The binder covers a mostly helical face of an archaeal ATP-cone domain-containing protein. Nonpolar side chains lie exposed on the target's helices, flanked by lysines, arginines and some acidic residues that continue into the neighboring strands and loops.

Target sequence: MVKVVKRDGRVEEFIPEKIVVSVLKAGAPVDVARRIARKIECMVMDRENVTAKELTKMILSELRAVNEEWYRNWIVFDMAVKKRRTEEELK

The starting design is a 91-residue minibinder: LNLEVFKKADPKLFDYVLELSEAMGKERAELIRQLSSGKISTLDFALKSYDIFKEAVENSEGKEILKSEDDYDDAFDIFFALSFEFKEKGV

A model of the two together, with the target as the first chain:
């Protein structure tokens, strides 16, 4: 079973439902989110490891192919969260 | 959504986030009403839910449980998934 290497170096199981949630956050309906998660699972299922960064790139590529607005929403959300974290660090 | 997968993957994190979600139940319900009525977009809902989530973490012992940026991201995904399920159930 493929493993996911997180940004902090931690290794965890590949959980397709995490992809489903990520796509839902971008505004897509659940059936689209499940389809994207299934496609990505098939793309990585024969690998020993995949990085969280690689998975993010795959998710964004699939989102852009389906709906440009959902792709942009993902990016807007990610930037907003990073901005909030930067502001916390400056305190 | 299959919330059982998240609980099986990390029971401690799931239980902690469930407590956060219950503690912020009124704020969450208000955001769900705004989303359902069309007053806010899915992106606005996600961003506002993140702010509620961060407040809940600051008011709890989250620093003992959430030690990395990946932990915060994983925790919020669970928080969002719980909110999405409440929206679907109509509660």
């Amino acid at each position: 079973m493929v493993k996911v290497v997180k940004r902090d170096g931690r290794v965890e199981e590949f959980i397709p439902e995490k992809i489903v949630v990520s796509v839902l956050k971008a505004g897509a309906p659940v059936d689209v989110a499940r389809r994207i998660a299934r496609k990505i699972e098939c793309m990585v299922m024969d690998r020993e490891n995949v990085t969280a960064k690689e998975l993010t790139k795959m998710i964004l590529s699939e989102l852009r192919a389906v709906n440009e607005e959902w792709y942009r929403n993902w990016i807007v959300f990610d930037m907003a969260v990073k901005k909030r974290r930067t502001e916390e660090e400056l305190k | 959504l299959n919330l059982e997968v998240f609980k099986k993957a990390d029971p401690k994190l799931f239980d902690y986030v469930l407590e956060l979600s219950e503690a912020m139940g009124k704020e969450r319900a208000e955001l769900i009403r705004q989303l359902s009525s069309g007053k806010i977009s899915t992106l606005d809902f996600a961003l506002k839910s993140y702010d509620i989530f961060k407040e809940a973490v600051e008011n709890s012992e989250g620093k003992e449980i959430l030690k990395s940026e990946d932990d915060y991201d994983d925790a919020f995904d669970i928080f969002f998934a719980l909110s999405f399920e409440f929206k679907e159930k109509g509660v």

Every structure and binding verdict here is a prediction from a modeled interface, not a measurement. Substitutions are always in the binder, and each mutant is made from, and compared with, the best design so far.

## Mutant 1

Q: Binder Leu43 touches target Asn73, Val76 and Phe77, and binder Ala46 also meets Phe77. Would switching to Leu43 to Pro with Ala46 to Ile improve binding?

A: No, the predicted change is lateral, so the starting design stays. Pro43 retains only target Asn73, while Ile46 still meets Phe77. Opposing effects could be hidden within the pair.

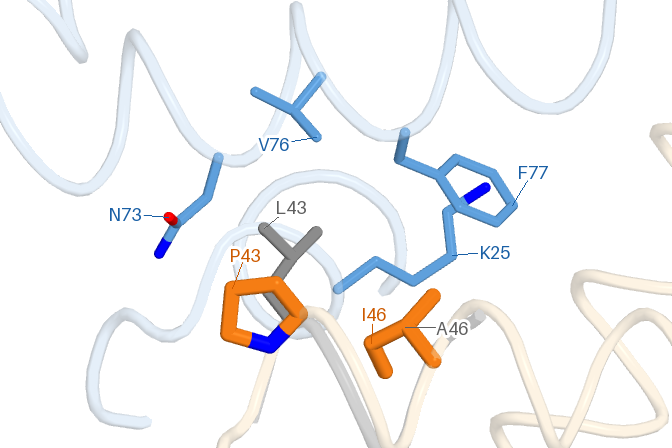
Leu43 to Pro and Ala46 to Ile, with old side chains gray, new ones orange, and target Lys25, Asn73, Val76 and Phe77 blue. Only one of the repeated predictions is pictured each time, with dashes for its possible hydrogen bonds; the text counts only contacts that most of the models share.

## Mutant 2

Q: Binder Ala9 grazes target Ile15, and binder Glu58 lies near the like-charged target Glu88. Which way does binding move with Ala9 to Val and Glu58 to Tyr?

A: It is predicted to stay flat. Val9 rests against target Ile15, and Tyr58 makes no lasting target contact. Neither is kept.

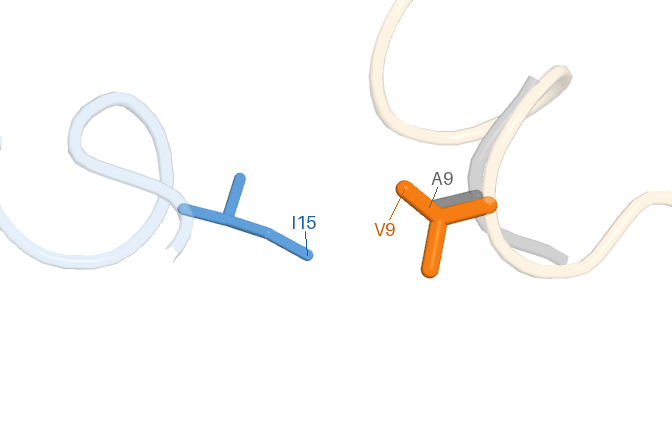
Ala9 to Val beside target Ile15.

## Mutant 3

Q: Binder Tyr50 lies against target Phe77, Val81 and Arg84, and binder Asp71 forms a salt bridge with target Arg10. Should Tyr50 to Arg with Asp71 to Ser keep, gain or lose binding?

A: It is expected to keep it, and is not adopted. Arg50 retains target Phe77 and Val81 but approaches positive Arg85, while Ser71 only brushes Arg10. That salt bridge seems dispensable.

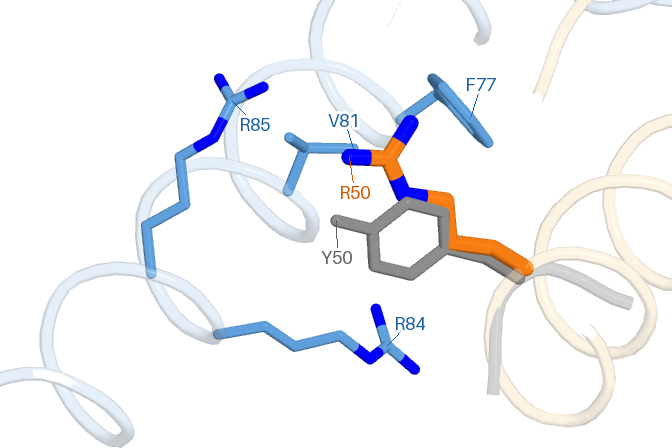
Tyr50 to Arg among target Phe77, Val81, Arg84 and Arg85.

## Mutant 4

Q: Binder Asp73 forms salt bridges with target Arg7 and Arg85. Would Asp73 to Asn hurt binding?

A: No real effect is predicted, and Asp73 stays. The neutral amide hydrogen-bonds to target Arg85, which may compensate for the lost charge pairing.

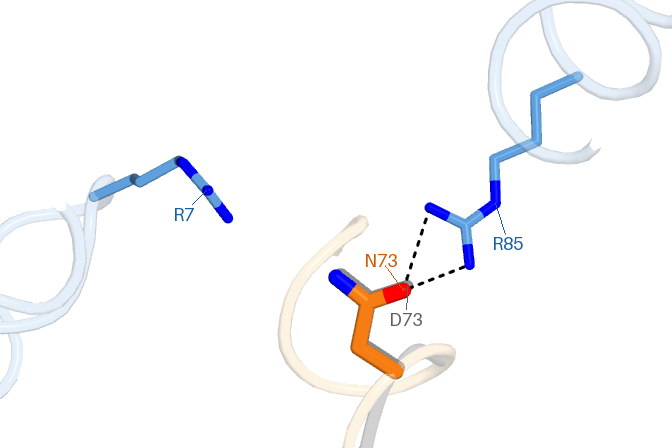
Asp73 to Asn with target Arg7 and Arg85.

## Mutant 5

Q: Binder Ala46, in helix 3, touches target Phe77. Would Ala46 to Leu give a better binder?

A: Yes, a far better one by prediction, and it becomes the best design so far. Leu46 reaches target Lys25 as well as Phe77, although binder Leu43 loses touch with that ring. Leucine probably fills space that alanine leaves open, burying the ring and the lysine's hydrocarbon stem.

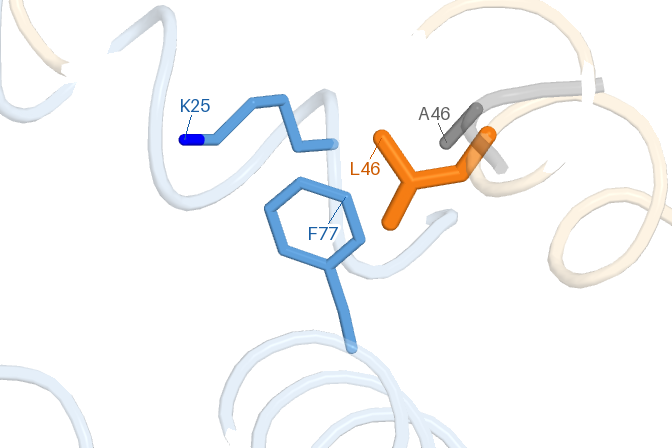
Ala46 to Leu with target Lys25 and Phe77.

## Mutant 6

Q: Binder Glu69, in helix 4, pairs with target Arg7 and makes a backbone hydrogen bond with target Arg85. Would Glu69 to Asp be worth keeping?

A: Not especially; predicted binding hardly changes. Asp69 preserves the hydrogen bond and moves its salt bridge to target Arg85, apparently an even trade.

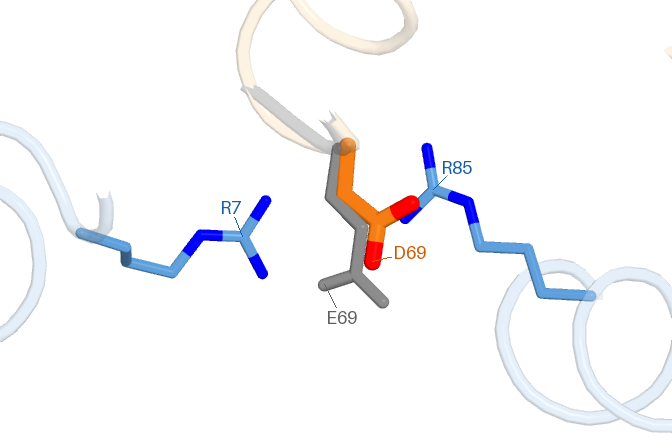
Glu69 to Asp with target Arg7 and Arg85.

## Mutant 7

Q: Binder Asp51 forms a salt bridge with target Arg84, while binder Glu69 engages target Arg7 and Arg85. Would taking on Asp51 to Glu and Glu69 to Arg improve the design?

A: No, a setback is predicted. Glu51 loses its hold on the target, and Arg69 brings positive charge against target Arg7 and Arg85. Either could be responsible.

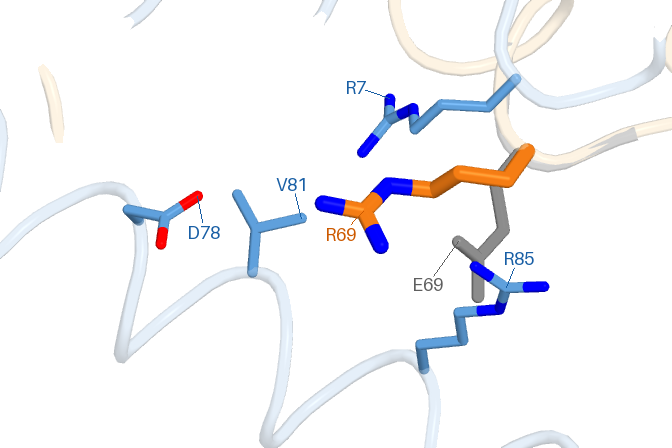
Glu69 to Arg near target Arg7, Asp78, Val81 and Arg85.

## Mutant 8

Q: Binder Glu69 meets target Arg7 and Arg85, and binder Tyr72 skims the latter. Is binding expected to hold, rise or fall with Glu69 to Asp and Tyr72 to Leu?

A: It is expected to hold, and neither is carried forward. Asp69 pairs with target Arg85 and Leu72 leans on it, a closer contact that seems to add little.

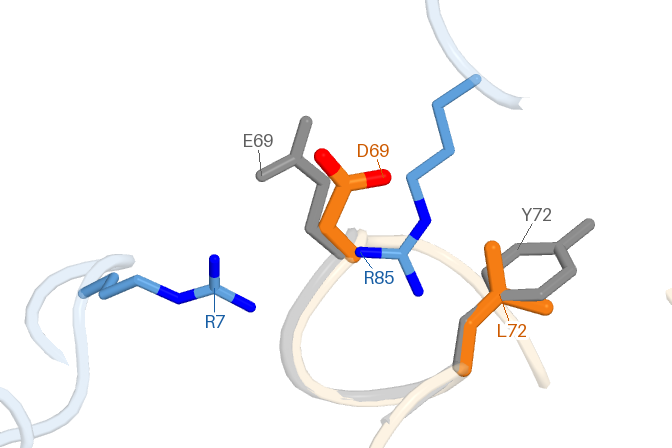
Glu69 to Asp and Tyr72 to Leu with target Arg7 and Arg85.

## Mutant 9

Q: Binder Asp70 nestles against target Lys6, Arg7 and Asp8, hydrogen-bonding to the loop backbone and pairing with Arg7. Binder Asp73 pairs with target Arg7 and Arg85. Would Asp70 to Arg with Asp73 to Gln weaken binding?

A: Yes, it is predicted to hurt badly. Arg70 sits near positive target Lys6 and Arg7, Gln73 only grazes target Val81, and binder Asp74 loses its bridges to target Lys6 and Lys18. Neutralizing position 73 is tolerated in mutant 4, so repulsion at 70 is a plausible cause, though not isolated.

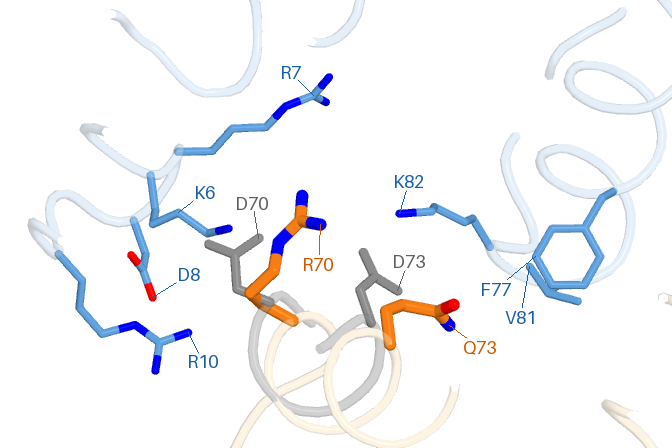
Asp70 to Arg and Asp73 to Gln near target Lys6, Arg7, Asp8 and Val81.

## Mutant 10

Q: Binder Leu47 touches target Phe77, and binder Phe80 covers target Leu24 and Lys25. Are Leu47 to Met and Phe80 to Glu worth adopting?

A: No, predicted binding declines. Met47 adds target Ala80, but Glu80 loses target Leu24. A carboxylate beside this nonpolar patch may be costly, though the methionine could contribute.

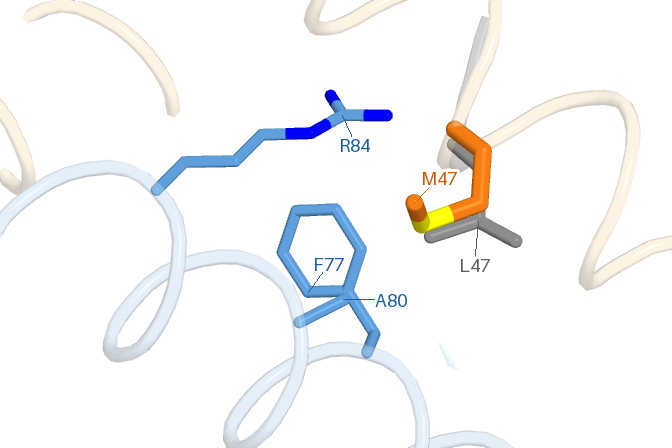
Leu47 to Met with target Phe77, Ala80 and Arg84.

## Mutant 11

Q: Binder Asn2 makes a backbone hydrogen bond with target Glu17, and binder Phe76 rests on target Lys25 and Phe77. Where does binding go with Asn2 to His and Phe76 to Ile?

A: Downward, in the prediction. His2 keeps the bond, but Ile76 only brushes target Lys25 and Val81. Losing the large ring probably loosens the packing around target Phe77, although neither substitution is tried alone.

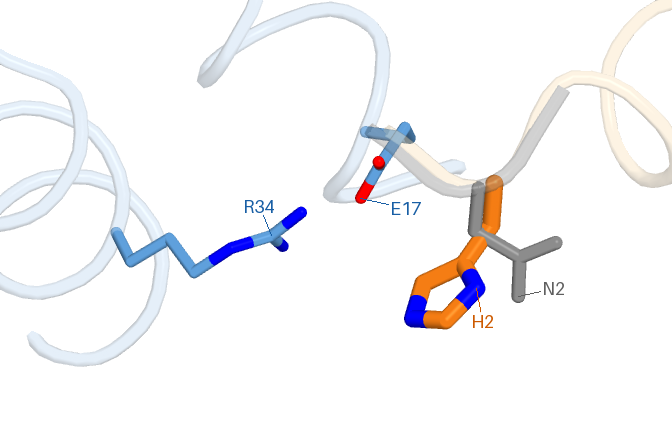
Asn2 to His with target Glu17 and Arg34.

## Mutant 12

Q: Binder Phe80, in helix 4, lies over target Leu24 and Lys25. Should Phe80 to Gln keep, gain or lose binding?

A: It is predicted to keep it, and Phe80 stays. Gln80 gives up target Leu24, while new contacts, including a hydrogen bond from binder Thr42 to target Asn73, may compensate. Losing Leu24 here therefore seems insufficient to explain mutant 10.

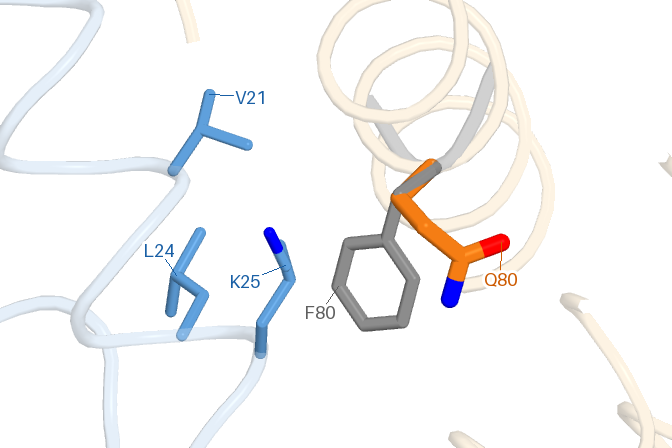
Phe80 to Gln with target Val21, Leu24 and Lys25.

## Mutant 13

Q: Binder Asp51 and Glu69 pair with target Arg84 and Arg7, respectively. Would Asp51 to Glu with Glu69 to Leu harm binding?

A: Yes, a loss is predicted. Both salt bridges disappear, leaving Leu69 against target Arg85. Like mutant 7, this combines Glu51 with loss of the acid at 69, so the causes remain entangled.

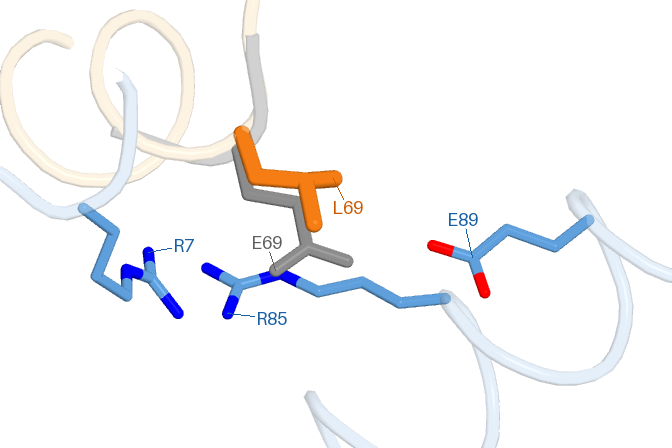
Glu69 to Leu with target Arg7, Arg85 and Glu89.

## Mutant 14

Q: Binder Leu46 touches target Lys25 and Phe77, and binder Asp70 fits against target Lys6, Arg7 and Asp8. Would ordering Leu46 to Met with Asp70 to Gln deliver a better binder?

A: No, a worse one is predicted. Met46 keeps the same partners, but Gln70 retains only target Lys6, and binder Ser68 loses its hydrogen bond to target Asp8. A looser hold on that loop may explain the decline, though methionine could also fit less well.

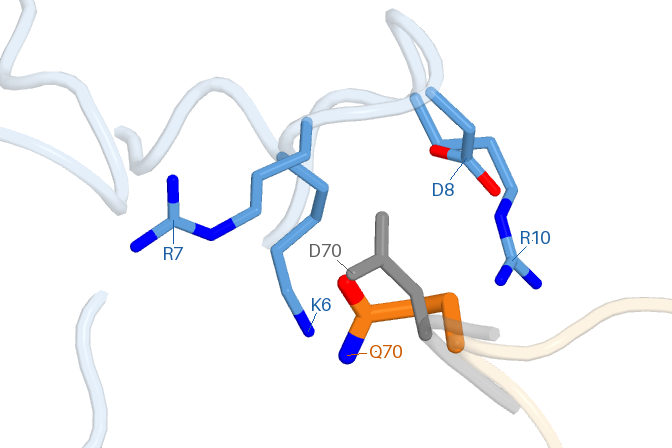
Asp70 to Gln with target Lys6, Arg7, Asp8 and Arg10.

## Mutant 15

Q: Binder Leu46 sits against target Lys25 and Phe77. Does Leu46 to Asp preserve, strengthen or weaken binding?

A: It is expected to weaken it greatly. Asp46 touches the same residues, but burying a charge against an aromatic ring probably costs favorable interactions with water. Similar contacts can conceal very different chemistry.

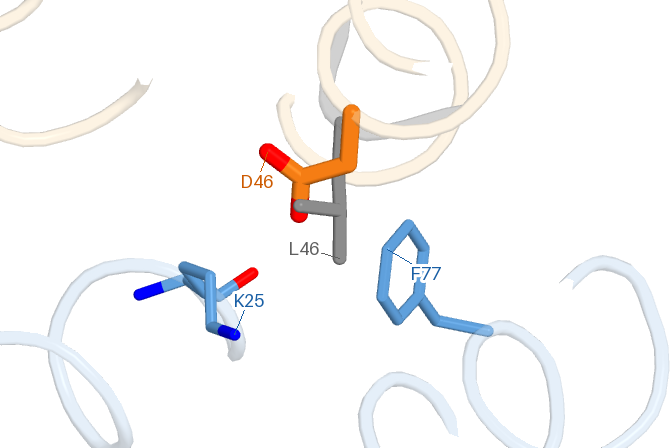
Leu46 to Asp with target Lys25 and Phe77.

## Mutant 16

Q: Binder Gly62, in a loop, has no regular target partner. Binder Asp70 bonds to the target loop at Arg7 and Asp8, close to the latter's negative charge. Would Gly62 to Asn with Asp70 to Val hurt binding?

A: No, it is predicted to help, and this becomes the best design so far. Val70 gives up the polar bonds yet stays against target Lys6, Arg7 and Asp8, while binder Ser68 gains a hydrogen bond to target Arg10. Compact valine may preserve a fit that arginine and glutamine lose, while relieving repulsion from Asp8. Asn62 makes no lasting contact but could contribute indirectly.

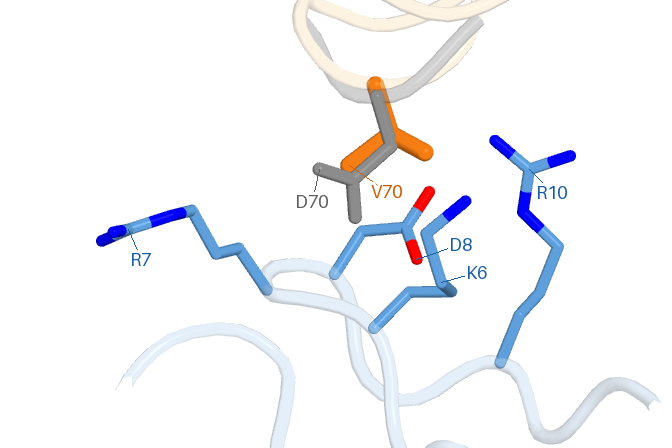
Asp70 to Val with target Lys6, Arg7, Asp8 and Arg10.

## Mutant 17

Q: Binder Lys54 and Tyr72 now have no consistent target contacts. Would Lys54 to Glu and Tyr72 to Leu be worth keeping?

A: No, predicted binding falls sharply. Glu54 gains a salt bridge to target Arg84 and Leu72 skims target Arg85, but binder Ser68 loses its hydrogen bonds to target Asp8 and Arg10. That loss may matter, though the contacts do not clearly explain so large a drop.

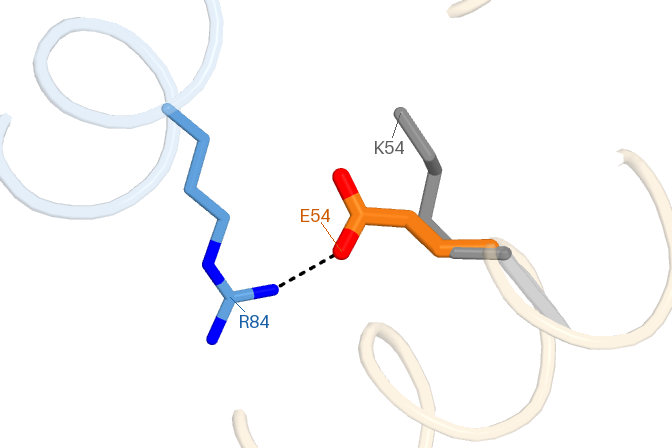
Lys54 to Glu with target Arg84.

## Mutant 18

Q: Binder Met24, in helix 2, and Phe86, in helix 4, lack stable target contacts. Do Met24 to Lys and Phe86 to Leu earn a place?

A: Yes, predicted binding improves, making this the best design so far. Neither new residue engages the target, so the contacts do not explain the gain.

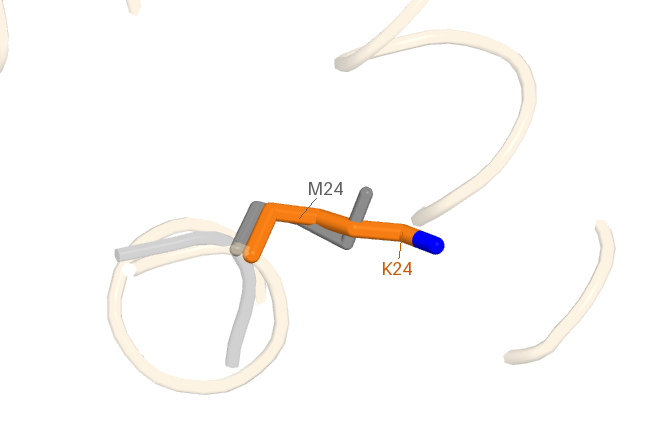
Met24 to Lys, with no target residue near enough to draw.

## Mutant 19

Q: Binder Ala9 lightly touches target Ile15, and binder Phe84 rests on target Leu24. Would moving to Ala9 to Phe with Phe84 to Tyr be an improvement?

A: No, the prediction is a sideways step, and neither is kept. Phe9 reaches target Glu13 and Ile15, and Tyr84 retains Leu24. Binder Val5 loses target Ile15 and Glu17, perhaps cancelling any benefit.

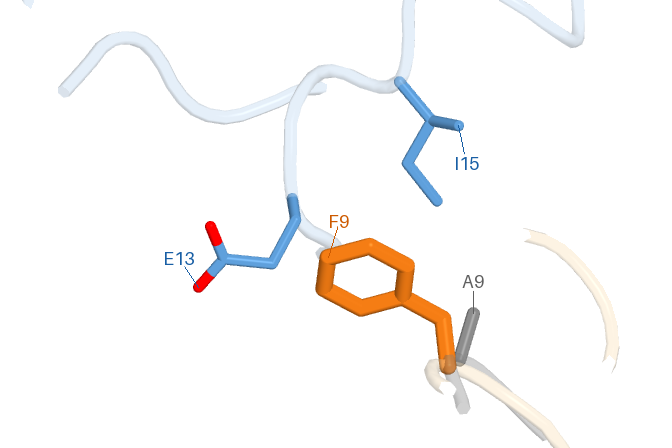
Ala9 to Phe with target Glu13 and Ile15.

## The resulting design

The overall best is mutant 18, which carries Met24 to Lys, Ala46 to Leu, Gly62 to Asn, Asp70 to Val and Phe86 to Leu. It is predicted to bind far better than the start, with a confidently modeled interface.

Final sequence: LNLEVFKKADPKLFDYVLELSEAKGKERAELIRQLSSGKISTLDFLLKSYDIFKEAVENSENKEILKSEVDYDDAFDIFFALSFELKEKGV

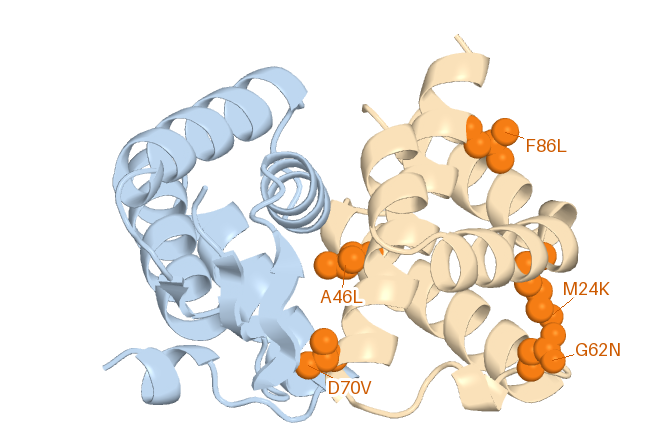
The final complex, with the target pale blue, the binder pale orange and side chains that differ from the start as orange spheres.

## What this target wants

The predictions favor nonpolar cover over target Lys25 and Phe77. Leucine at binder position 46 is the clearest gain, with Leu47, Tyr50 and Phe76 also surrounding the target ring. Binder Leu1, Phe6, Phe80 and Phe84 cover the patch around target Val21 and Leu24, though position 80 also accepts glutamine.

Along the target's basic edge, they favor a compact residue such as valine at binder position 70, with Ser68 hydrogen-bonding nearby. Binder acids at 69, 71, 73, 74 and 77 supply salt bridges, although those at 71 and 73 each appear replaceable.

They argue most directly against aspartate at binder position 46. On the weaker evidence of paired substitutions, they also disfavor arginine or glutamine at 70, isoleucine at 76, glutamate at 54 or 80, and glutamate at 51 combined with loss of the acid at 69.